# Variants of a minibinder against a bacterial DUF4180 domain-containing protein

The binder covered a mostly helical surface of a bacterial DUF4180 domain-containing protein, where exposed aromatic side chains lay among charged residues and adjoining loops. The 94-residue minibinder met this surface with a helix and part of its sheet.

Target sequence: MLEITHGVPVFHCAPQGPPLGSERDAADIIGEAWSQQARVIAIPVSRLAEGFFRLETRMAGEFTQKFVNYRVPLAFLGDISEHVQRSSALASYVRETNRGNQIWYLADRAELDRRLGAAS

Starting binder sequence: NEFSLWFEDPRGRDVEVRGLQLREARPGVIAIELIVQVEGERPARYLFVYDIATESGTLTQLSEGRALSPSVREELIDISAAIARALYLRIKAQ

Folding the sequences together gives this model.
């Protein structure tokens, strides 16, 4: 679903659907978003495959690298506090990644709204 | 129906892509005209045709010029197929 936030077209993945985690999934999402002229992609964390936040699986890195390669800003929306509490490496990764402009791990749409408003 | 995207080839060069005239050319077959600009090279025109049932795409060079490297061609086909599938799903939803 495409939604304009502070003049920015954001493609929101549905909260229900098949688990996401592969490079094919990333390419399909990017293709769908661009076919609708989105400039930012938002993915609810409820759509992510099991193991996505376990760094040893390499799913987060491999999935997000596709968005980095295509220079498509991506936000994951939802509460990941349980995951970050269990892994200091994940907590560090999320913190450092959130400082950039490519990949954000945010609590909800309101936080995304604030970030897109601050960048305008 | 139009789109723009870019990606980086293995040598670090920018590859800019414009998709034009996205359409279902016949039932289950999507066609896209592509204008592809590899950094440092002249733009070139391609026709991408994707068959939904077989999940296969063909990329045909329409303009004169240097052929795409295998890696750029593979990536272009991959992302264009994803866009074609997305367009097809939108057509079905209507």
């Amino acid at each position: 679903m495409l939604e304009i936030t502070h003049g920015v077209p954001v493609f929101h993945c549905a909260p229900q659907g098949p688990p996401l985690g592969s490079e094919r999934d990333a390419a399909d999402i990017i293709g769908e978003a661009w076919s609708q002229q989105a400039r930012v992609i938002a993915i609810p964390v409820s759509r992510l495959a099991e193991g996505f936040f376990r760094l040893e699986t390499r799913m987060a890195g491999e999935f997000t690298q596709k968005f980095v390669n295509y220079r498509v800003p991506l936000a994951f929306l939802g509460d990941i506090s349980e995951h970050v509490q269990r892994s200091s490496a994940l907590a560090s990764y999320v913190r450092e990644t959130n400082r950039g402009n490519q990949i954000w791990y945010l609590a909800d749409r309101a936080e995304l709204d604030r970030r897109l408003g601050a960048a305008s | 129906n139009e789109f723009s995207l870019w990606f980086e080839d293995p040598r670090g060069r920018d590859v800019e892509v414009r998709g034009l005239q996205l359409r279902e050319a016949r039932p289950g077959v999507i066609a896209i005209e592509l204008i592809v600009q590899v950094e440092g090279e002249r733009p070139a025109r391609y026709l991408f045709v994707y068959d939904i049932a077989t999940e296969s795409g063909t990329l045909t060079q329409l303009s004169e010029g240097r052929a795409l490297s295998p890696s750029v061609r593979e990536e272009l086909i991959d992302i264009s197929a994803a866009i074609a599938r997305a367009l097809y799903l939108r057509i079905k939803a209507q």

All structures and effects on binding were computed rather than measured, and may be mistaken. Each round added a mutation to the template, meaning the best design up to that point. Residues belong to the binder unless assigned to the target.

## Round 1: R85W

R85W, in the helix, scored far below the starting design. The arginine had formed a salt bridge with target D28, despite lying near the positive target R24. With tryptophan, the binder could not be placed reliably on the target, suggesting that the charge pair helped anchor it.

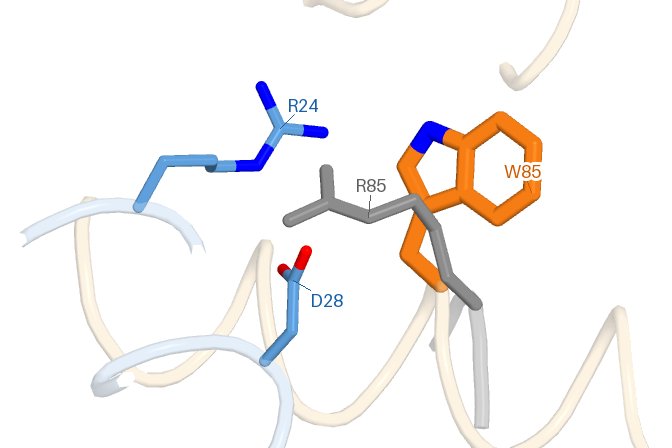
R85W with target R24 and D28, showing the old side chain in gray, the new one in orange and target residues in blue. Dashes in these pictures mark polar contacts in a single prediction; only those that persist from model to model count as bonds in the text.

## Round 2: A86Q

The helix mutation A86Q scored level with the template and was not kept. Like alanine, glutamine rested against target E32, while I83 lost contact with target G31. The longer side chain seemed tolerated but found no new partner.

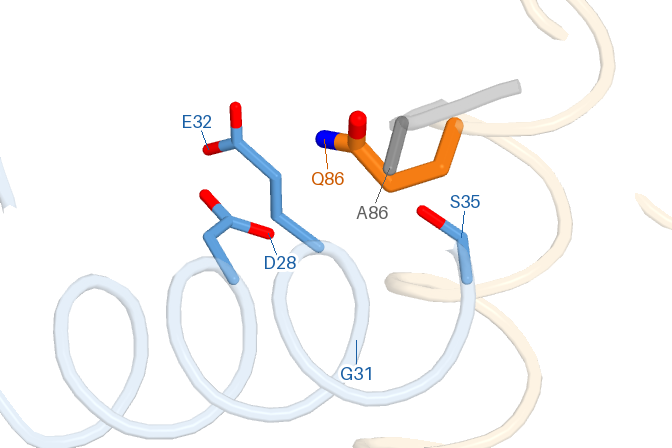
A86Q with target D28, G31, E32 and S35.

## Round 3: R85G

R85G was predicted to impair binding severely, and again the complex could not be modelled with confidence. Glycine can destabilize a helix, but similar results with a tiny and a bulky residue pointed to a shared cause, the loss of the positive charge facing target D28.

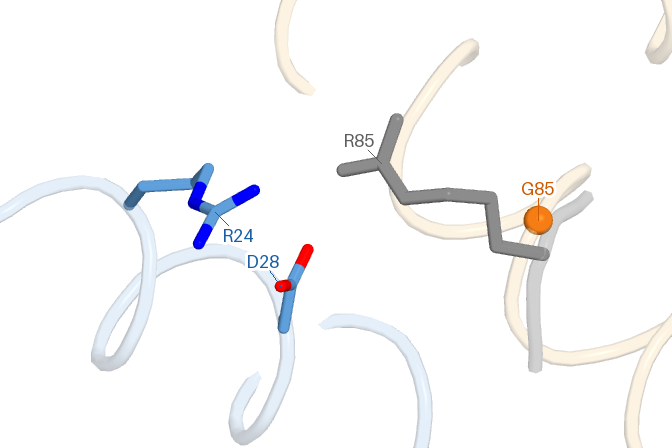
R85G with target R24 and D28.

## Round 4: F3P

F3P, in the N-terminal loop, scored above the starting design and became the template. Phenylalanine had only grazed target W34, whereas proline lay against target W34 and Q37 and made a backbone hydrogen bond to the tryptophan. L22 also reached target W34, although E55 lost its salt bridge with target R24. The compact, rigid proline may have helped the binder settle around the indole ring.

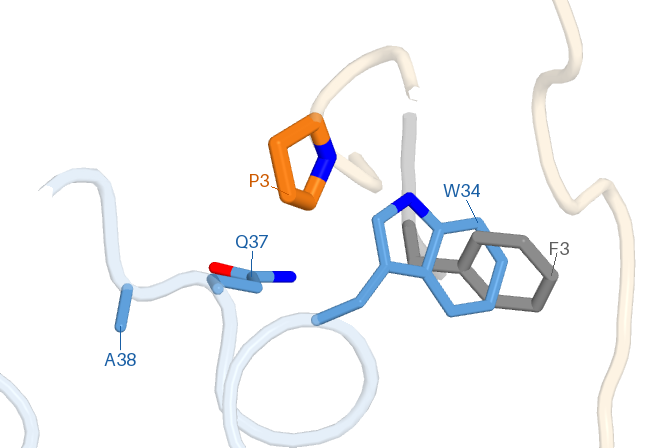
F3P with target W34, Q37 and A38, the old binder overlaid on the new pose.

## Round 5: P3L

Predicted binding was essentially unchanged by P3L, so proline stayed. Leucine preserved the backbone hydrogen bond to target W34 and the contact with target Q37, but traded packing on the tryptophan for target A38 and R39. The exchange appeared roughly even.

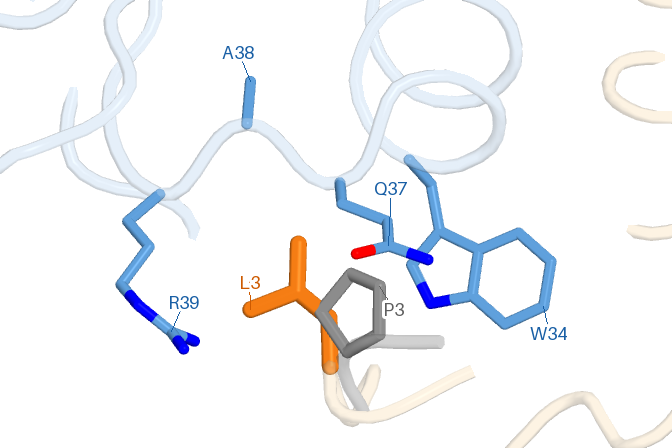
P3L with target W34, Q37, A38 and R39.

## Round 6: S4P

S4P, in the same loop, scored on a par with the template and was set aside. Both residues merely brushed target W34. Contacts of L22 with target W34 and of R90 with target Q36 disappeared without evident net cost.

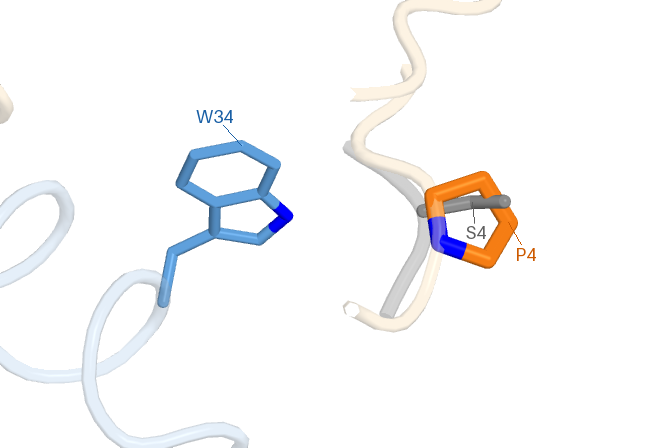
S4P with target W34.

## Round 7: E55F

E55F, in the sixth strand, made little difference to predicted binding and was not retained. Neither residue held a stable target contact in this template, so there was no salt bridge to sacrifice. Elsewhere, I79 lost contact with target I30.

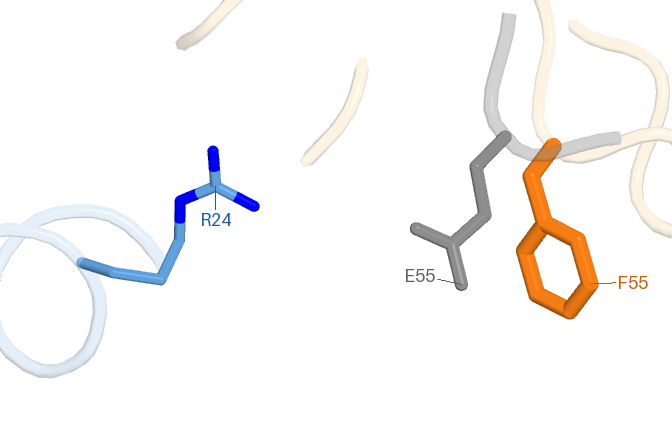
E55F with target R24.

## Round 8: W6R

The first-strand mutation W6R roughly matched the template and did not replace it. Tryptophan had lain against target R71, while arginine only skimmed target N69, Y70 and R71, and R90 left target Q36. New salt bridges from E8, E55 and D78 to target R71, R24 and K66, respectively, may have offset those losses.

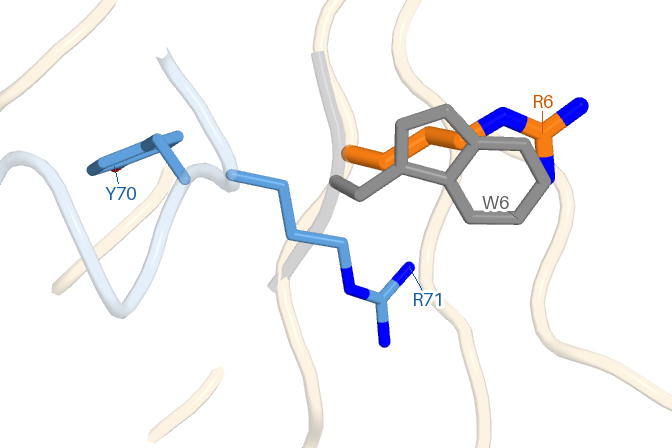
W6R with target Y70 and R71.

## Round 9: D14Y

D14Y, in the second strand, was predicted to impair binding. Tyrosine still touched target R71 but could not reproduce aspartate's salt bridge, and W6 lost its contact with the same arginine. New contacts from E55 and R85 to target R24 apparently did not make up for the missing negative charge.

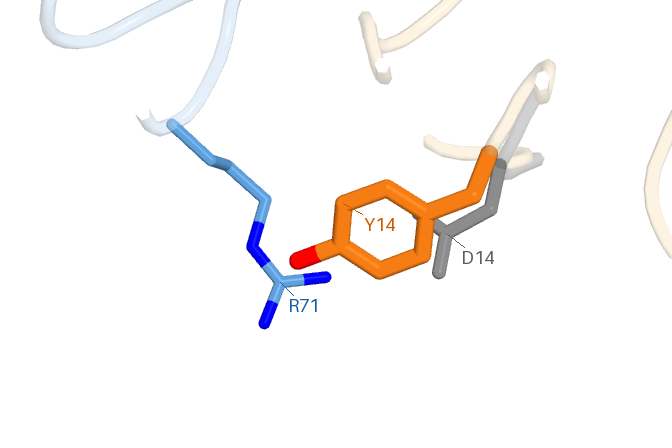
D14Y with target R71.

## Round 10: L5M

With L5M in the first strand, the design scored below the template. Both side chains nestled against target W34 and Y70, so the contacts did not explain the difference. Leucine's branched, less flexible shape may suit this aromatic surface better.

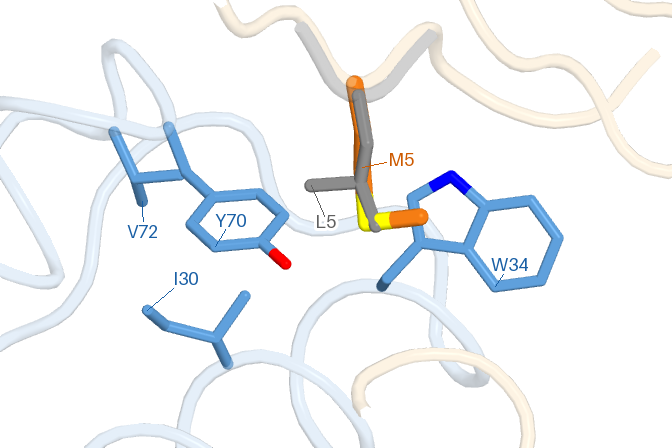
L5M with target I30, W34, Y70 and V72.

## Round 11: A82Q

A82Q, in the helix, also scored below the template. Alanine had sat against target A27, but glutamine found no lasting partner. I83 gained target S35, while I79 lost target I30 and the salt bridges from E75 to target K66 and from R85 to target D28 disappeared. The neutral amide seemed to disturb the helix's contacts while offering little in return.

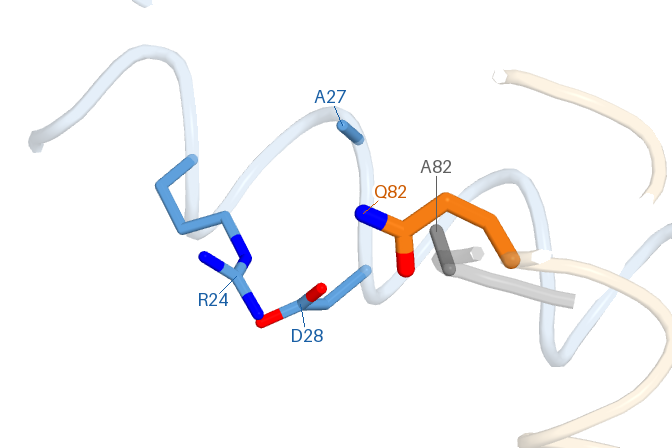
A82Q with target R24, A27 and D28.

## Round 12: A86T

A86T was predicted to impair binding. The contacts gave no clear reason: threonine stayed against target E32, E55 and R85 gained interactions with target R24, and D78 paired with target K66. Since glutamine had been tolerated here, threonine's β-branching, which helices disfavor, was a likelier cause than size.

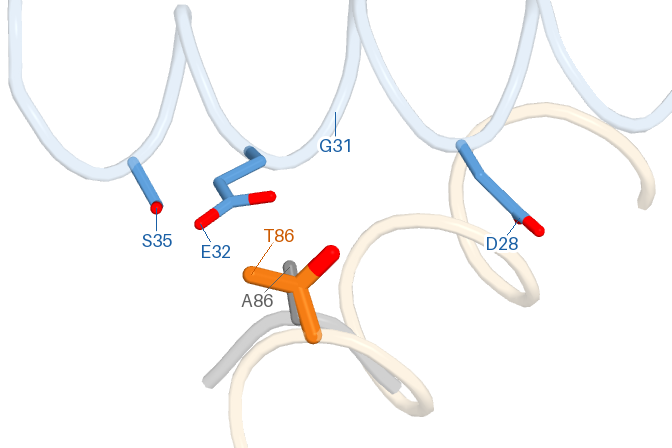
A86T with target D28, G31, E32 and S35.

## Round 13: A82R

A82R was predicted to improve binding greatly and was carried forward. Arginine kept alanine's contact with target A27 and added a salt bridge to target D28, though it lay near target R24. R85 gave up both its pairing with target D28 and its unfavorable closeness to target R24. As with A82Q, I83 gained target S35 and I79 lost target I30, so those shifts were unlikely to explain the gain. Position 82 was probably a better place from which to present a positive charge to the aspartate.

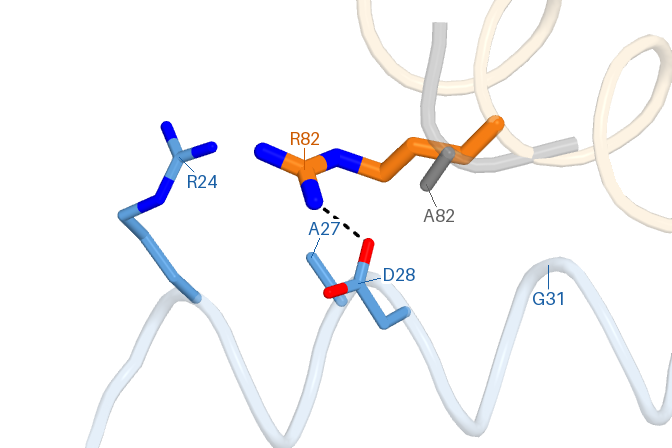
A82R with target R24, A27, D28 and G31.

## Round 14: L89R

Farther along the helix, L89R scored about the same as the new template and was dropped. Neither side chain engaged the target steadily, so the added charge had no evident partner there. W6 picked up a contact with target Y70, to no clear effect.

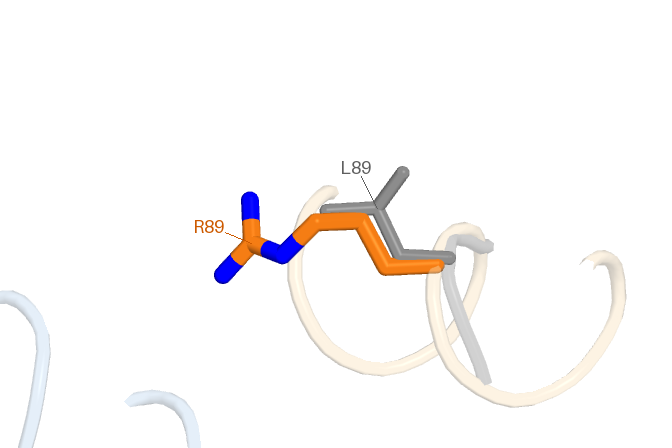
L89R, with no target residue near enough to be drawn.

## Round 15: F7M

F7M, in the first strand, scored above the template and was adopted. Phenylalanine had packed against target Y70, whereas methionine made only glancing contact with target N69 and Y70. The contacts did not account for the gain, though a more pliable side chain might have eased the strand's approach.

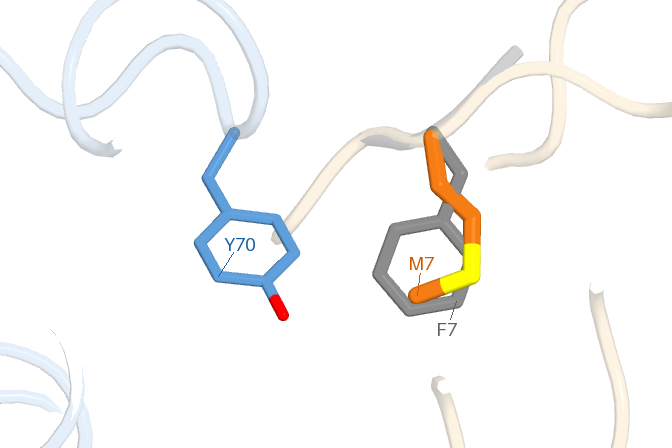
F7M with target Y70.

## Round 16: W6Q

W6Q scored far below the template. Glutamine retained both the backbone-to-backbone hydrogen bond with target Y70 and the contact with target R71, leaving the drop unexplained by contacts alone. A broad indole may cover the target arginine better than an amide does. W6R had been tolerated, but in an earlier template and with new salt bridges that did not appear here.

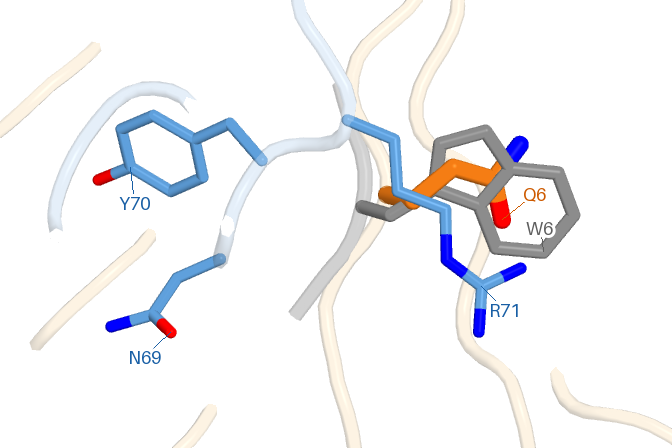
W6Q with target N69, Y70 and R71.

## Round 17: R18S

The second-strand mutation R18S was predicted to improve binding and entered the template. Neither residue did more than graze target W34, but the surrounding packing changed. L20 replaced L22 against target W34 and S35, and binder L34 also reached the tryptophan. Removing a long, charged side chain may have let these leucines fit more closely.

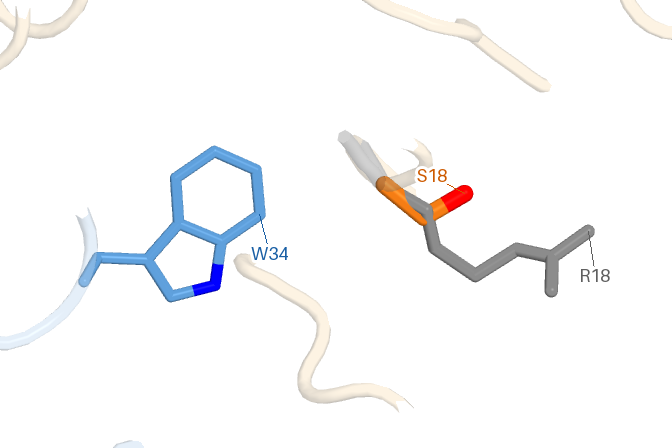
R18S with target W34.

## Round 18: P3V

P3V scored below the template. Valine kept proline's contacts with target W34, Q37 and R39, adding backbone hydrogen bonds to the first two and packing against target A38. However, L20 and L87 both left target S35, which L22 now touched. The loop's extra contacts may have come at the expense of the fit nearby.

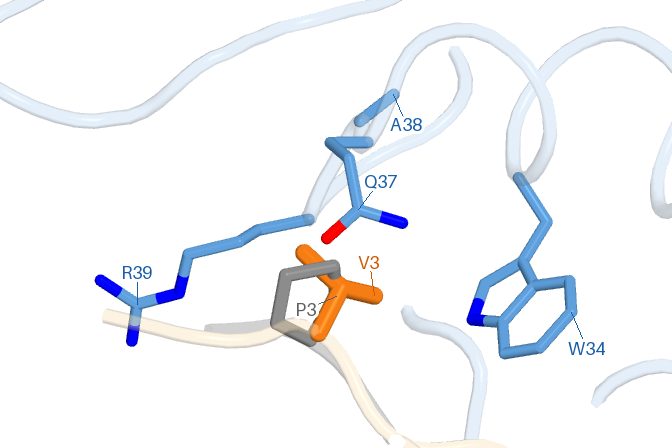
P3V with target W34, Q37, A38 and R39.

## F3P+F7M+R18S+A82R

The best design overall was the template from round 17, carrying F3P+F7M+R18S+A82R. It scored far above the starting design, and its interface was predicted with confidence.

Final binder sequence: NEPSLWMEDPRGRDVEVSGLQLREARPGVIAIELIVQVEGERPARYLFVYDIATESGTLTQLSEGRALSPSVREELIDISARIARALYLRIKAQ

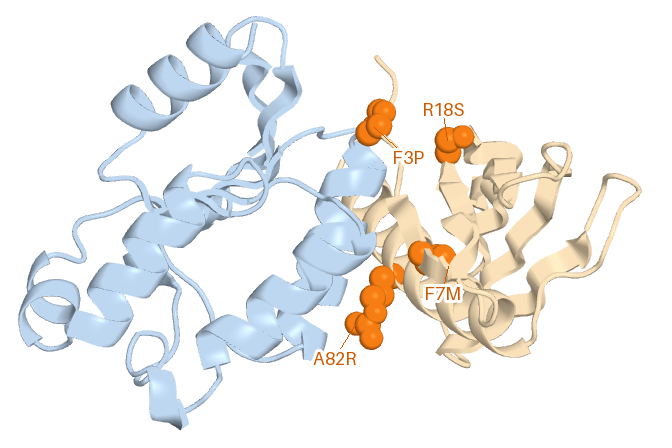
The whole final complex, with the target in pale blue, the binder in pale orange and side chains that differ from the start as orange spheres.

## What the target wants from a binder

The predictions favored hydrophobic cover for the target's exposed aromatics. P3, L5, L20, L34 and I83 surrounded target W34, while L5 and I79 met target Y70. Proline or leucine served at position 3, leucine was preferred at 5 and methionine at 7, and a small serine did better than arginine at 18.

Around this patch, the models favored complementary charges: arginine at 82 for target D28, and aspartate at 14 for target R71, which tryptophan at 6 also covered. E75 paired with target K66, and L87 and R90 engaged target S35, although these positions were never varied.

The predictions argued against leaving target D28 without a positive partner or removing the acid at 14. They also disfavored glutamine at 6 or 82, methionine at 5, phenylalanine or valine at 3, and threonine at 86, where alanine sufficed. Extra contacts alone did not reliably signal better predicted binding.